# Mutating a helical minibinder against a plant ADF-H domain

The surface covered by this minibinder lay along a helix of an ADF-H domain-containing protein from vascular plants (Tracheophyta). It combined a hydrophobic patch with a cluster of acidic side chains at one side and the target's N-terminal loop at the other. All structures and effects on binding described here were computed, and none was measured in an experiment.

Target sequence: MSNSASGMAVCDECKHKFQDLKAKRSFRFIVFKINEKVQQVVVDKVGQPGESYDDFTACLPADECRYAVFDFDFVTDENCQKSKIFFISWAPDTSRVRSKMLYASSKDRFKRELEGIQVELQATDPSEMSMDIVKARAL

Starting binder, 73 residues: RRRRRLLKRLYKAFRRQFIREMLDFVRRRQRRGGYRNGSPRDRPIYAYFDDREYAYYDRKFRRARRAYRRAIA

Computed backbone of the complex, before any changes:
Amino acid sequence: MSNSASGMAVCDECKHKFQDLKAKRSFRFIVFKINEKVQQVVVDKVGQPGESYDDFTACLPADECRYAVFDFDFVTDENCQKSKIFFISWAPDTSRVRSKMLYASSKDRFKRELEGIQVELQATDPSEMSMDIVKARAL
Amino acid sequence: RRRRRLLKRLYKAFRRQFIREMLDFVRRRQRRGGYRNGSPRDRPIYAYFDDREYAYYDRKFRRARRAYRRAIA
């Protein structure tokens, strides 16, 4: 167990899945959750390369916190194909304050295990992670 | 409308401050306990509040959210 303020460790599967997303582009997204019984961040769901941003947002529960990474592909004004890896901290207003605290205090430790994140978003509802916001942050 | 944008900014600031202040309170309790050898700062951060305290904070957050939603209706 590392020096996380919350005491949450990072399950090896999280690191392995993230590396596959980053190096092999094997997943469009990964959703993570804290499993308090084992005091670890674990993989909740993965998204295949053909899944859309809407498929991703549908995986985020309306009343529970999550972390996620999303491999965002886009085309620049110069017609260059690019991608950026986004880290999303999902903390909906309807989630319990205890959960909000747990995820807020575990975030820095978890992010340290995911080398290569390029953009970070904090969202409490889908409008705070709309495609317009994502595109603005990617450019 | 300009009023709605201001209210949204204030509400977002409240949300950030709300969690930050609870975490700061826990950090002060950890420092006040002061010990390295099994002190309160070795406990998970969420264990520093009991169920009644969490219920209070849940109600306080929900109340602020309802007030915001009414203000922008």

The binder's first helix ran from the target's acidic D93 and E128 to its hydrophobic V97 and M101. A binder loop reached the target's S6 and L102, and the second helix lay against its D93, V97 and R98. Each variant was compared with the parent sequence, meaning the best design up to that point.

## R15Y/F49Y

The R15Y/F49Y variant ranked far worse than the starting sequence. Binder R15 had formed salt bridges with the target's D93 and E128 and a hydrogen bond with T124. Tyrosine lay against target K100 and T124 and hydrogen-bonded to the A91 backbone, but offered the acids no charge. In the binder's loop, Y49 lost the contact that phenylalanine had made with target M101. Either loss could have mattered, and a new salt bridge from binder K8 to target D125 did not compensate.

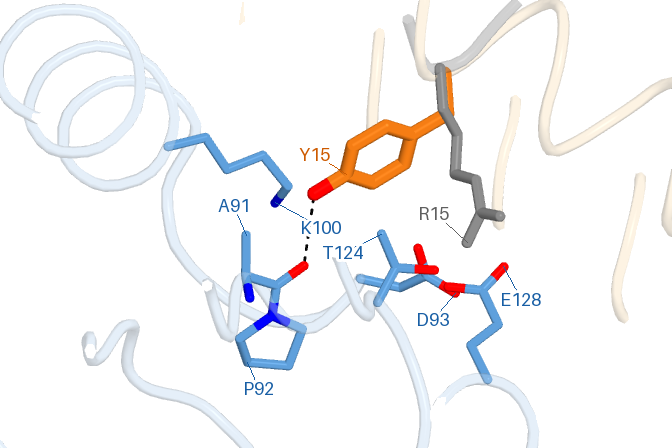
R15Y near target D93, K100, T124 and E128, with the old side chain in gray, the new one in orange and target residues in blue. Dashes in these pictures mark polar contacts in a single prediction; the text follows the consensus of the predictions, so the two can differ.

## R15Q/D58T

R15Q/D58T was predicted to bind much more weakly. Neutral Q15 only grazed target T124. In the second helix, D58 had rested on target V97 and hydrogen-bonded to its backbone, whereas threonine scarcely reached it. The binder shifted, gaining contact with target M101 through Y57 but loosening at S6, D93 and V97. The two mutations' effects could not be separated.

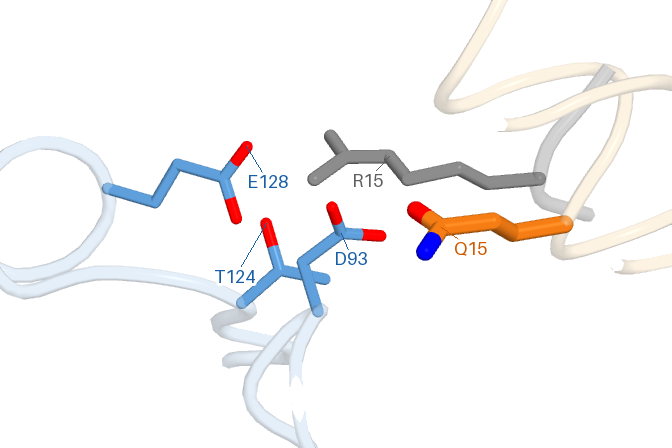
R15Q beside target D93, T124 and E128.

## K12I/R15F

K12I/R15F came out far behind in the prediction. Both first-helix residues had met target E128, and both replacements were hydrophobic. The model found no reliable placement for the binder, plausibly because the acidic cluster had lost positively charged partners.

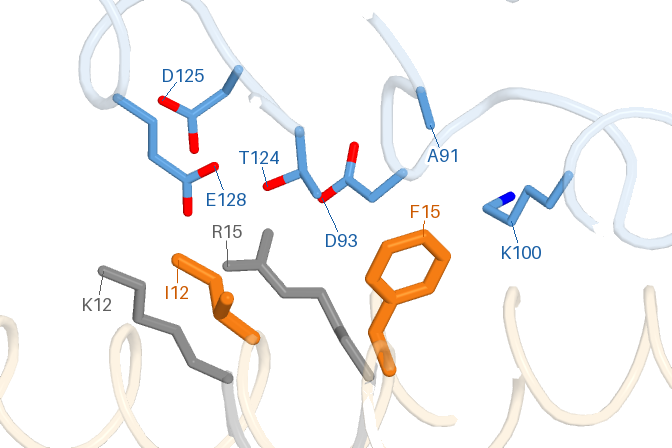
K12I and R15F near target D93, T124, D125 and E128.

## D58I

On its own, D58I ranked far worse and left the binding orientation uncertain. Isoleucine might seem a natural neighbor for target V97, but its side chain cannot accept a hydrogen bond from the backbone as aspartate had. That polar link probably helped locate the second helix.

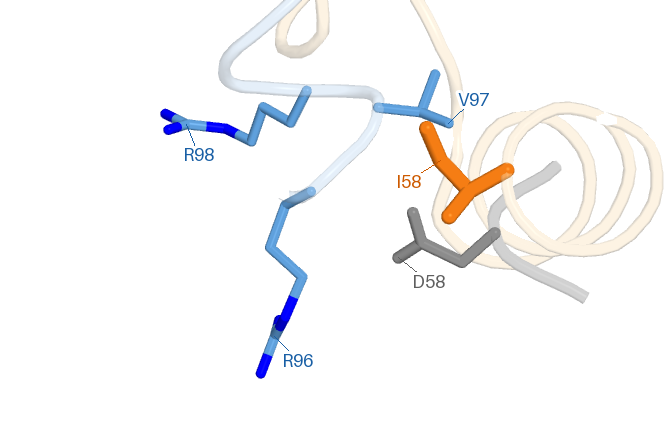
D58I, superimposed on the parent's pose, near target R96, V97 and R98.

## I19W

Predicted binding was much weaker with I19W. Tryptophan kept this first-helix position's contacts with target K100 and M101 and added A104. Elsewhere, binder F61 lost target K100, and contact with target S6 passed from I45 to P44 and Y46. The bulky ring may have disturbed the fit of the surrounding interface.

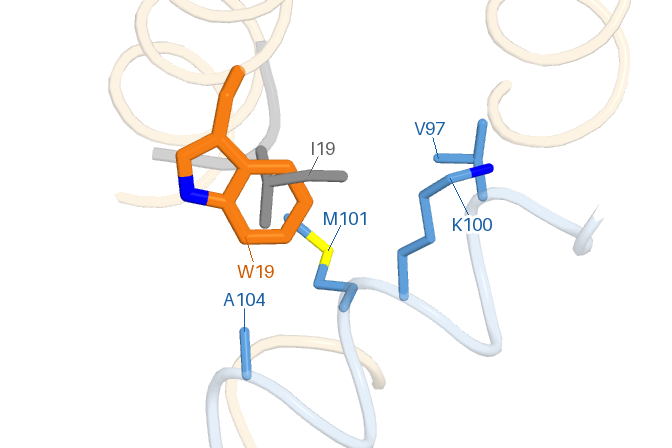
I19W among target V97, K100, M101 and A104.

## Y11R/P44V

Y11R/P44V fell far behind in the prediction, with no dependable binding geometry. In the first helix, Y11 had lain against target D93 and hydrogen-bonded to it, while P44 in the loop had brushed target S6 and Q39. Although arginine complements aspartate in charge, losing the aromatic ring, the rigid proline or both may have outweighed that attraction.

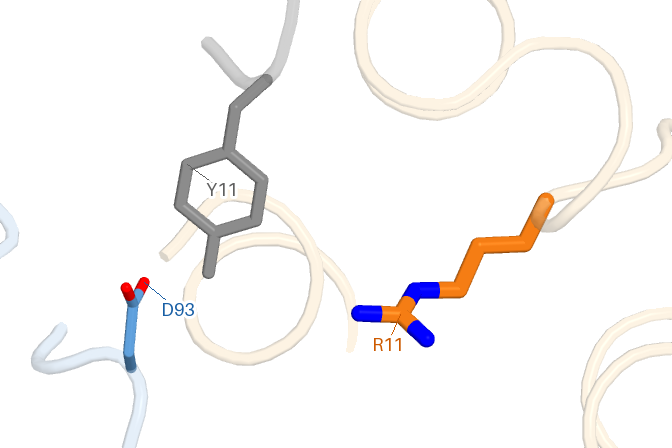
Y11R, overlaid on the parent's pose, beside target D93.

## V26T

V26T ranked about level with the parent sequence and was not kept. Valine and the similarly shaped threonine both just touched target M101 from the first helix, so the added hydroxyl apparently mattered little. A backbone hydrogen bond appeared between binder I45 and target A5, without improving the ranking.

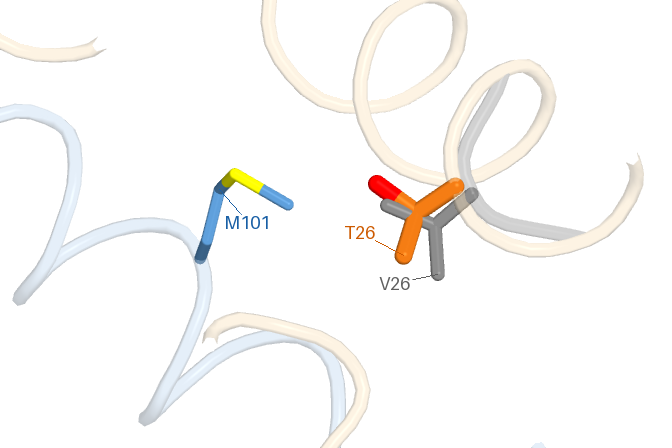
V26T next to target M101.

## R15E/Y54V

The R15E/Y54V variant was predicted to bind far more weakly and could not be positioned with confidence. Glutamate put a negative charge where arginine had bridged target D93 and E128, making repulsion likely. Valine also removed the second-helix ring that had rested on target R98, so charge reversal was not the only possible cause.

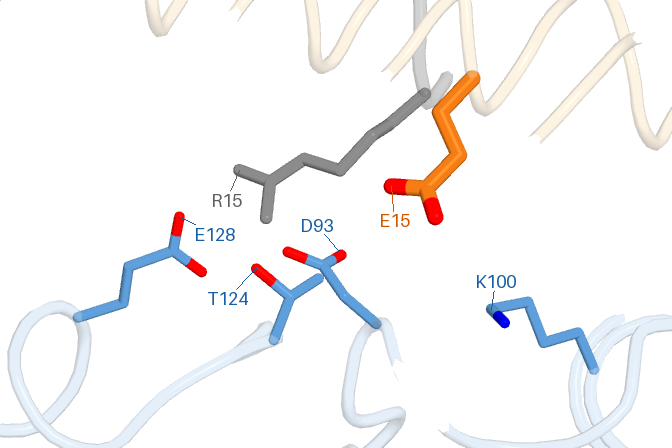
R15E near target D93, K100, T124 and E128.

## K8R/Y46M

K8R/Y46M ranked better and became the parent sequence. In the binder's loop, Y46 had contacted the target's M8, R98 and L102. Methionine kept the last two and exchanged M8 for M101, while neighboring binder I45 gained target S4. A flexible hydrophobic chain may have fitted this patch better than a rigid ring. In the first helix, K8 had grazed target S127, and R8 made no persistent contact in this model, but neither mutation was tested alone.

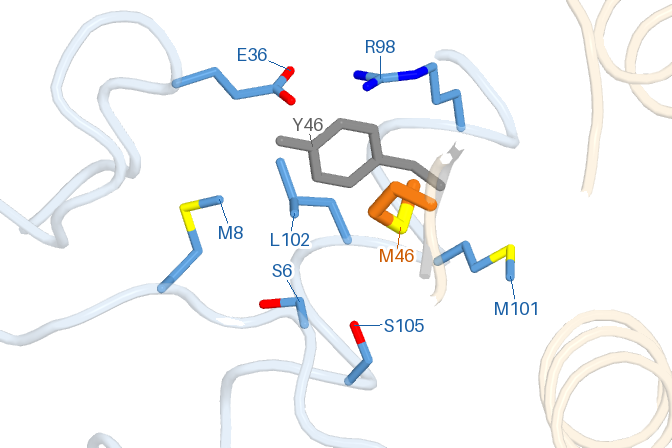
Y46M with target residues including M8, R98, M101 and L102.

## K12F

Introduced into the new parent, K12F ranked far worse. Lysine had formed a salt bridge with target E128, whereas phenylalanine only skimmed D125 and E128. Binder Y57 also lost contact with target V97. An uncharged ring appeared to be a poor partner for this acidic edge.

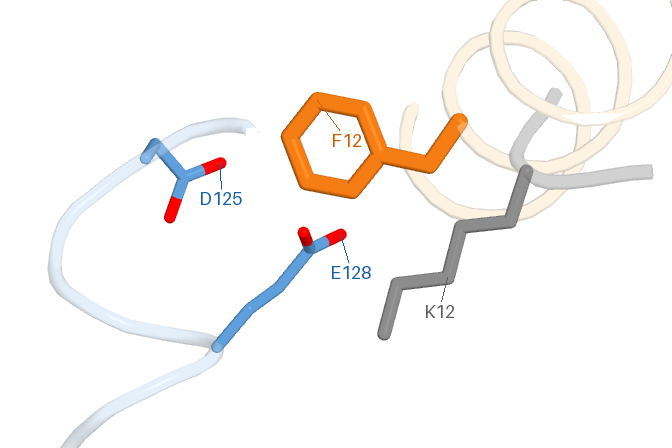
K12F beside target D125 and E128.

## M22A

M22A was predicted to bind more tightly and was carried forward. Methionine had reached from the first helix to target V97 and M101, while alanine touched only M101. Binder I19 and V26 gained steady contact with M101, although I45 lost target S4. The smaller side chain may have let the helix settle more closely around the target's methionine.

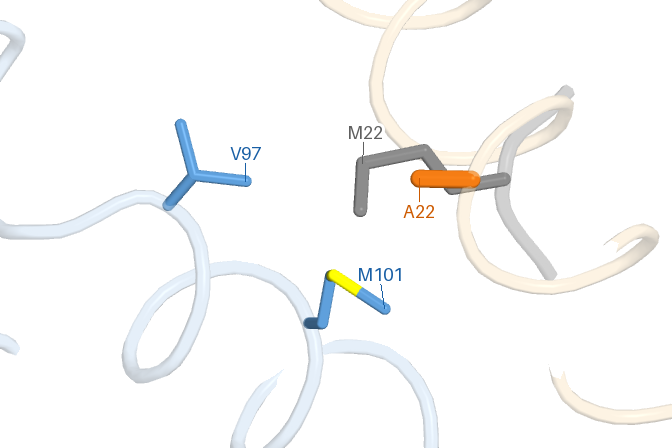
M22A facing target V97 and M101.

## P44L

The single mutation P44L came out far behind in the prediction, and no reliable pose emerged. Proline had only lightly touched target A5, S6 and Q39, so its contacts did not explain the loss. Its constrained backbone may have shaped the binder's loop, which would also fit the earlier result with P44V.

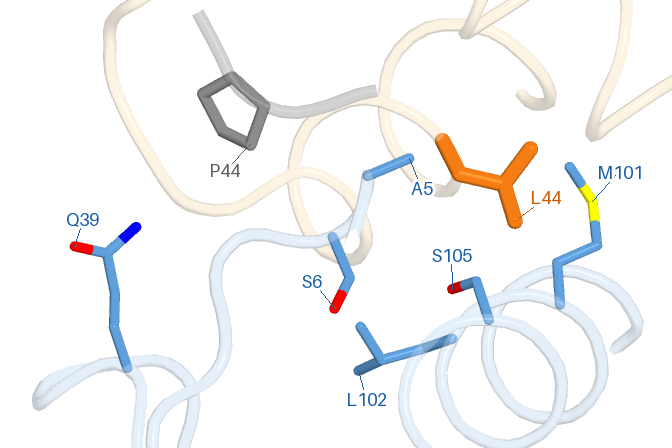
P44L, placed on the parent's pose, near target A5, S6 and Q39.

## K12F in the M22A background

With A22 in place, K12F again ranked far worse. Lysine had lain against target E128, and with phenylalanine the binder's placement became uncertain. This supported the inference that the acidic edge preferred a positive side chain.

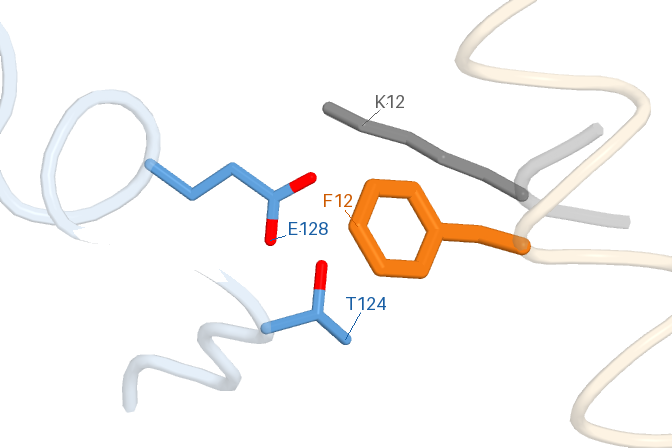
K12F near target T124 and E128.

## R4F

R4F left predicted binding essentially unchanged and was not retained. Neither side chain made lasting contact with the target from this position near the start of the first helix, which probably explained the tolerance.

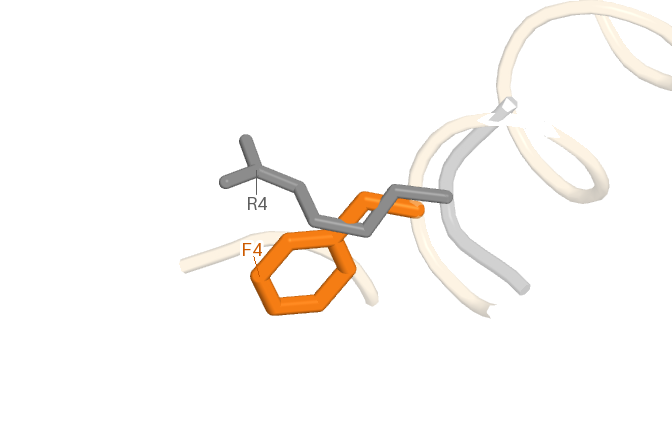
R4F, with no target residue close enough to be drawn.

## I45L

I45L came out ahead in the prediction and joined the parent sequence. Isoleucine had rested on target A5, with a hydrogen bond between their backbones, whereas leucine lay against S6. Moving the side-chain branch may have improved the fit between the two loops, though the contacts alone did not explain the gain.

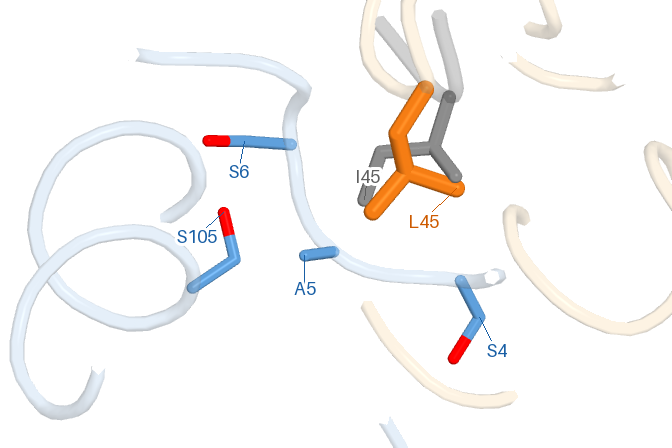
I45L among target S4, A5, S6 and S105.

## Y35R

Y35R ranked much the same as its parent and was set aside. Neither residue at this loop position engaged the target steadily. Binder P44 gained contact with target Q39, to no evident benefit.

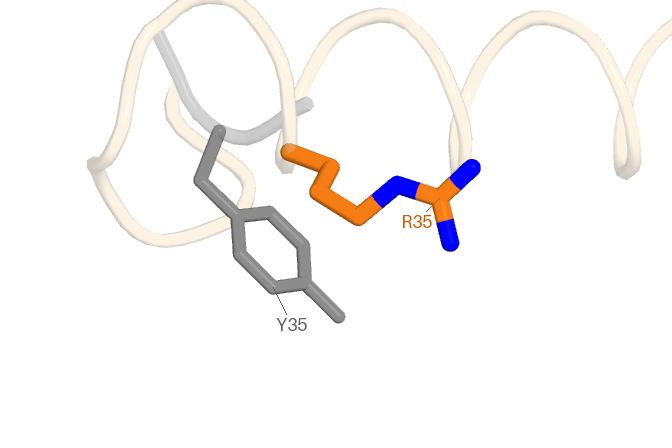
Y35R, with the old binder laid onto the new pose and no target residue near enough to show.

## R15Q/R43E

R15Q/R43E made little difference to predicted binding, and the parent sequence stayed. Glutamine gave up arginine's salt bridges and its hold on target T124, but hydrogen-bonded to D93. Loop position 43 had no steady target contact in either form. Binder R65 gained target T94 and a hydrogen bond to the D93 backbone, possibly compensating, while L23 lost target S105.

Arginine at position 15 was therefore dispensable in this context. The earlier loss with R15Q/D58T may have owed more to D58T, although the parent and the accompanying mutation both differed.

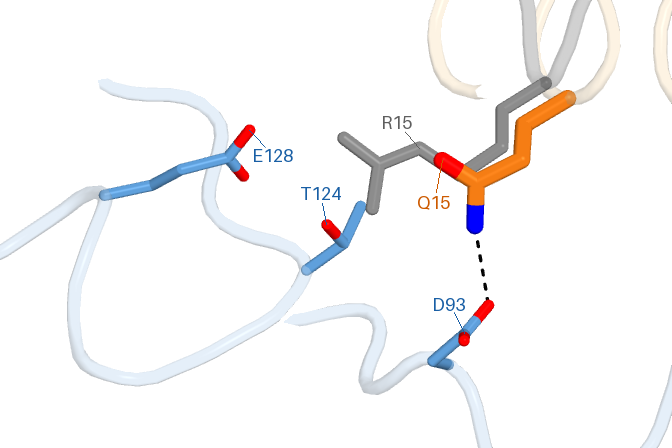
R15Q with target D93, T124 and E128.

## The final design

The best design carried K8R/M22A/I45L/Y46M and ranked far better than the start, with a confidently predicted interface. In its model, binder R8 formed salt bridges with target D125 and E128 and a hydrogen bond with S127, and binder D58 also paired with target R96.

Final sequence: RRRRRLLRRLYKAFRRQFIREALDFVRRRQRRGGYRNGSPRDRPLMAYFDDREYAYYDRKFRRARRAYRRAIA

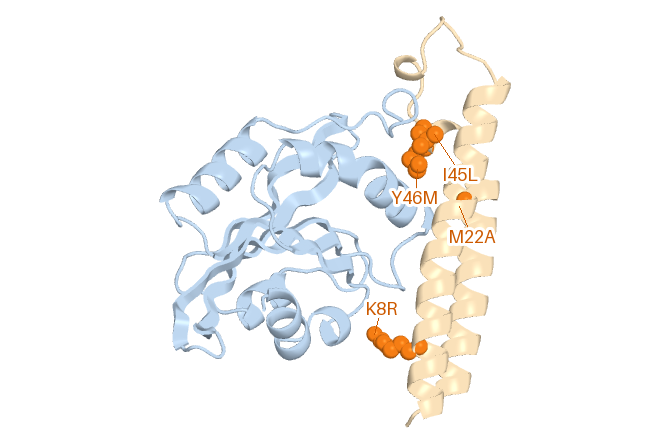
The final complex, with the target in pale blue, the binder in pale orange and side chains that differ from the start as orange spheres.

## What the predictions favored

Opposite the target's D93, D125 and E128, the predictions favored positive or hydrogen-bonding binder side chains: R8, Y11, K12 and R15, with R65 alongside. Glutamine could serve at position 15 in one context. Variants with hydrophobic residues at 12, or aromatic or acidic residues at 15, fared poorly, although only K12F was isolated.

Around the target's V97, M101 and L102, fit appeared to count for more than bulk. The preferred binder had alanine at 22, isoleucine rather than tryptophan at 19, and methionine at 46, the last tested only with K8R. Aromatic F18, F49, Y54, Y57 and F61 completed this face, and L45 met the target's N-terminal loop.

The predictions also favored keeping binder D58 for its hydrogen bond to the target backbone and P44, probably for loop shape, and argued against branched replacements at either site. Positions 4, 26 and 35 tolerated the mutations tried but offered no predicted gain.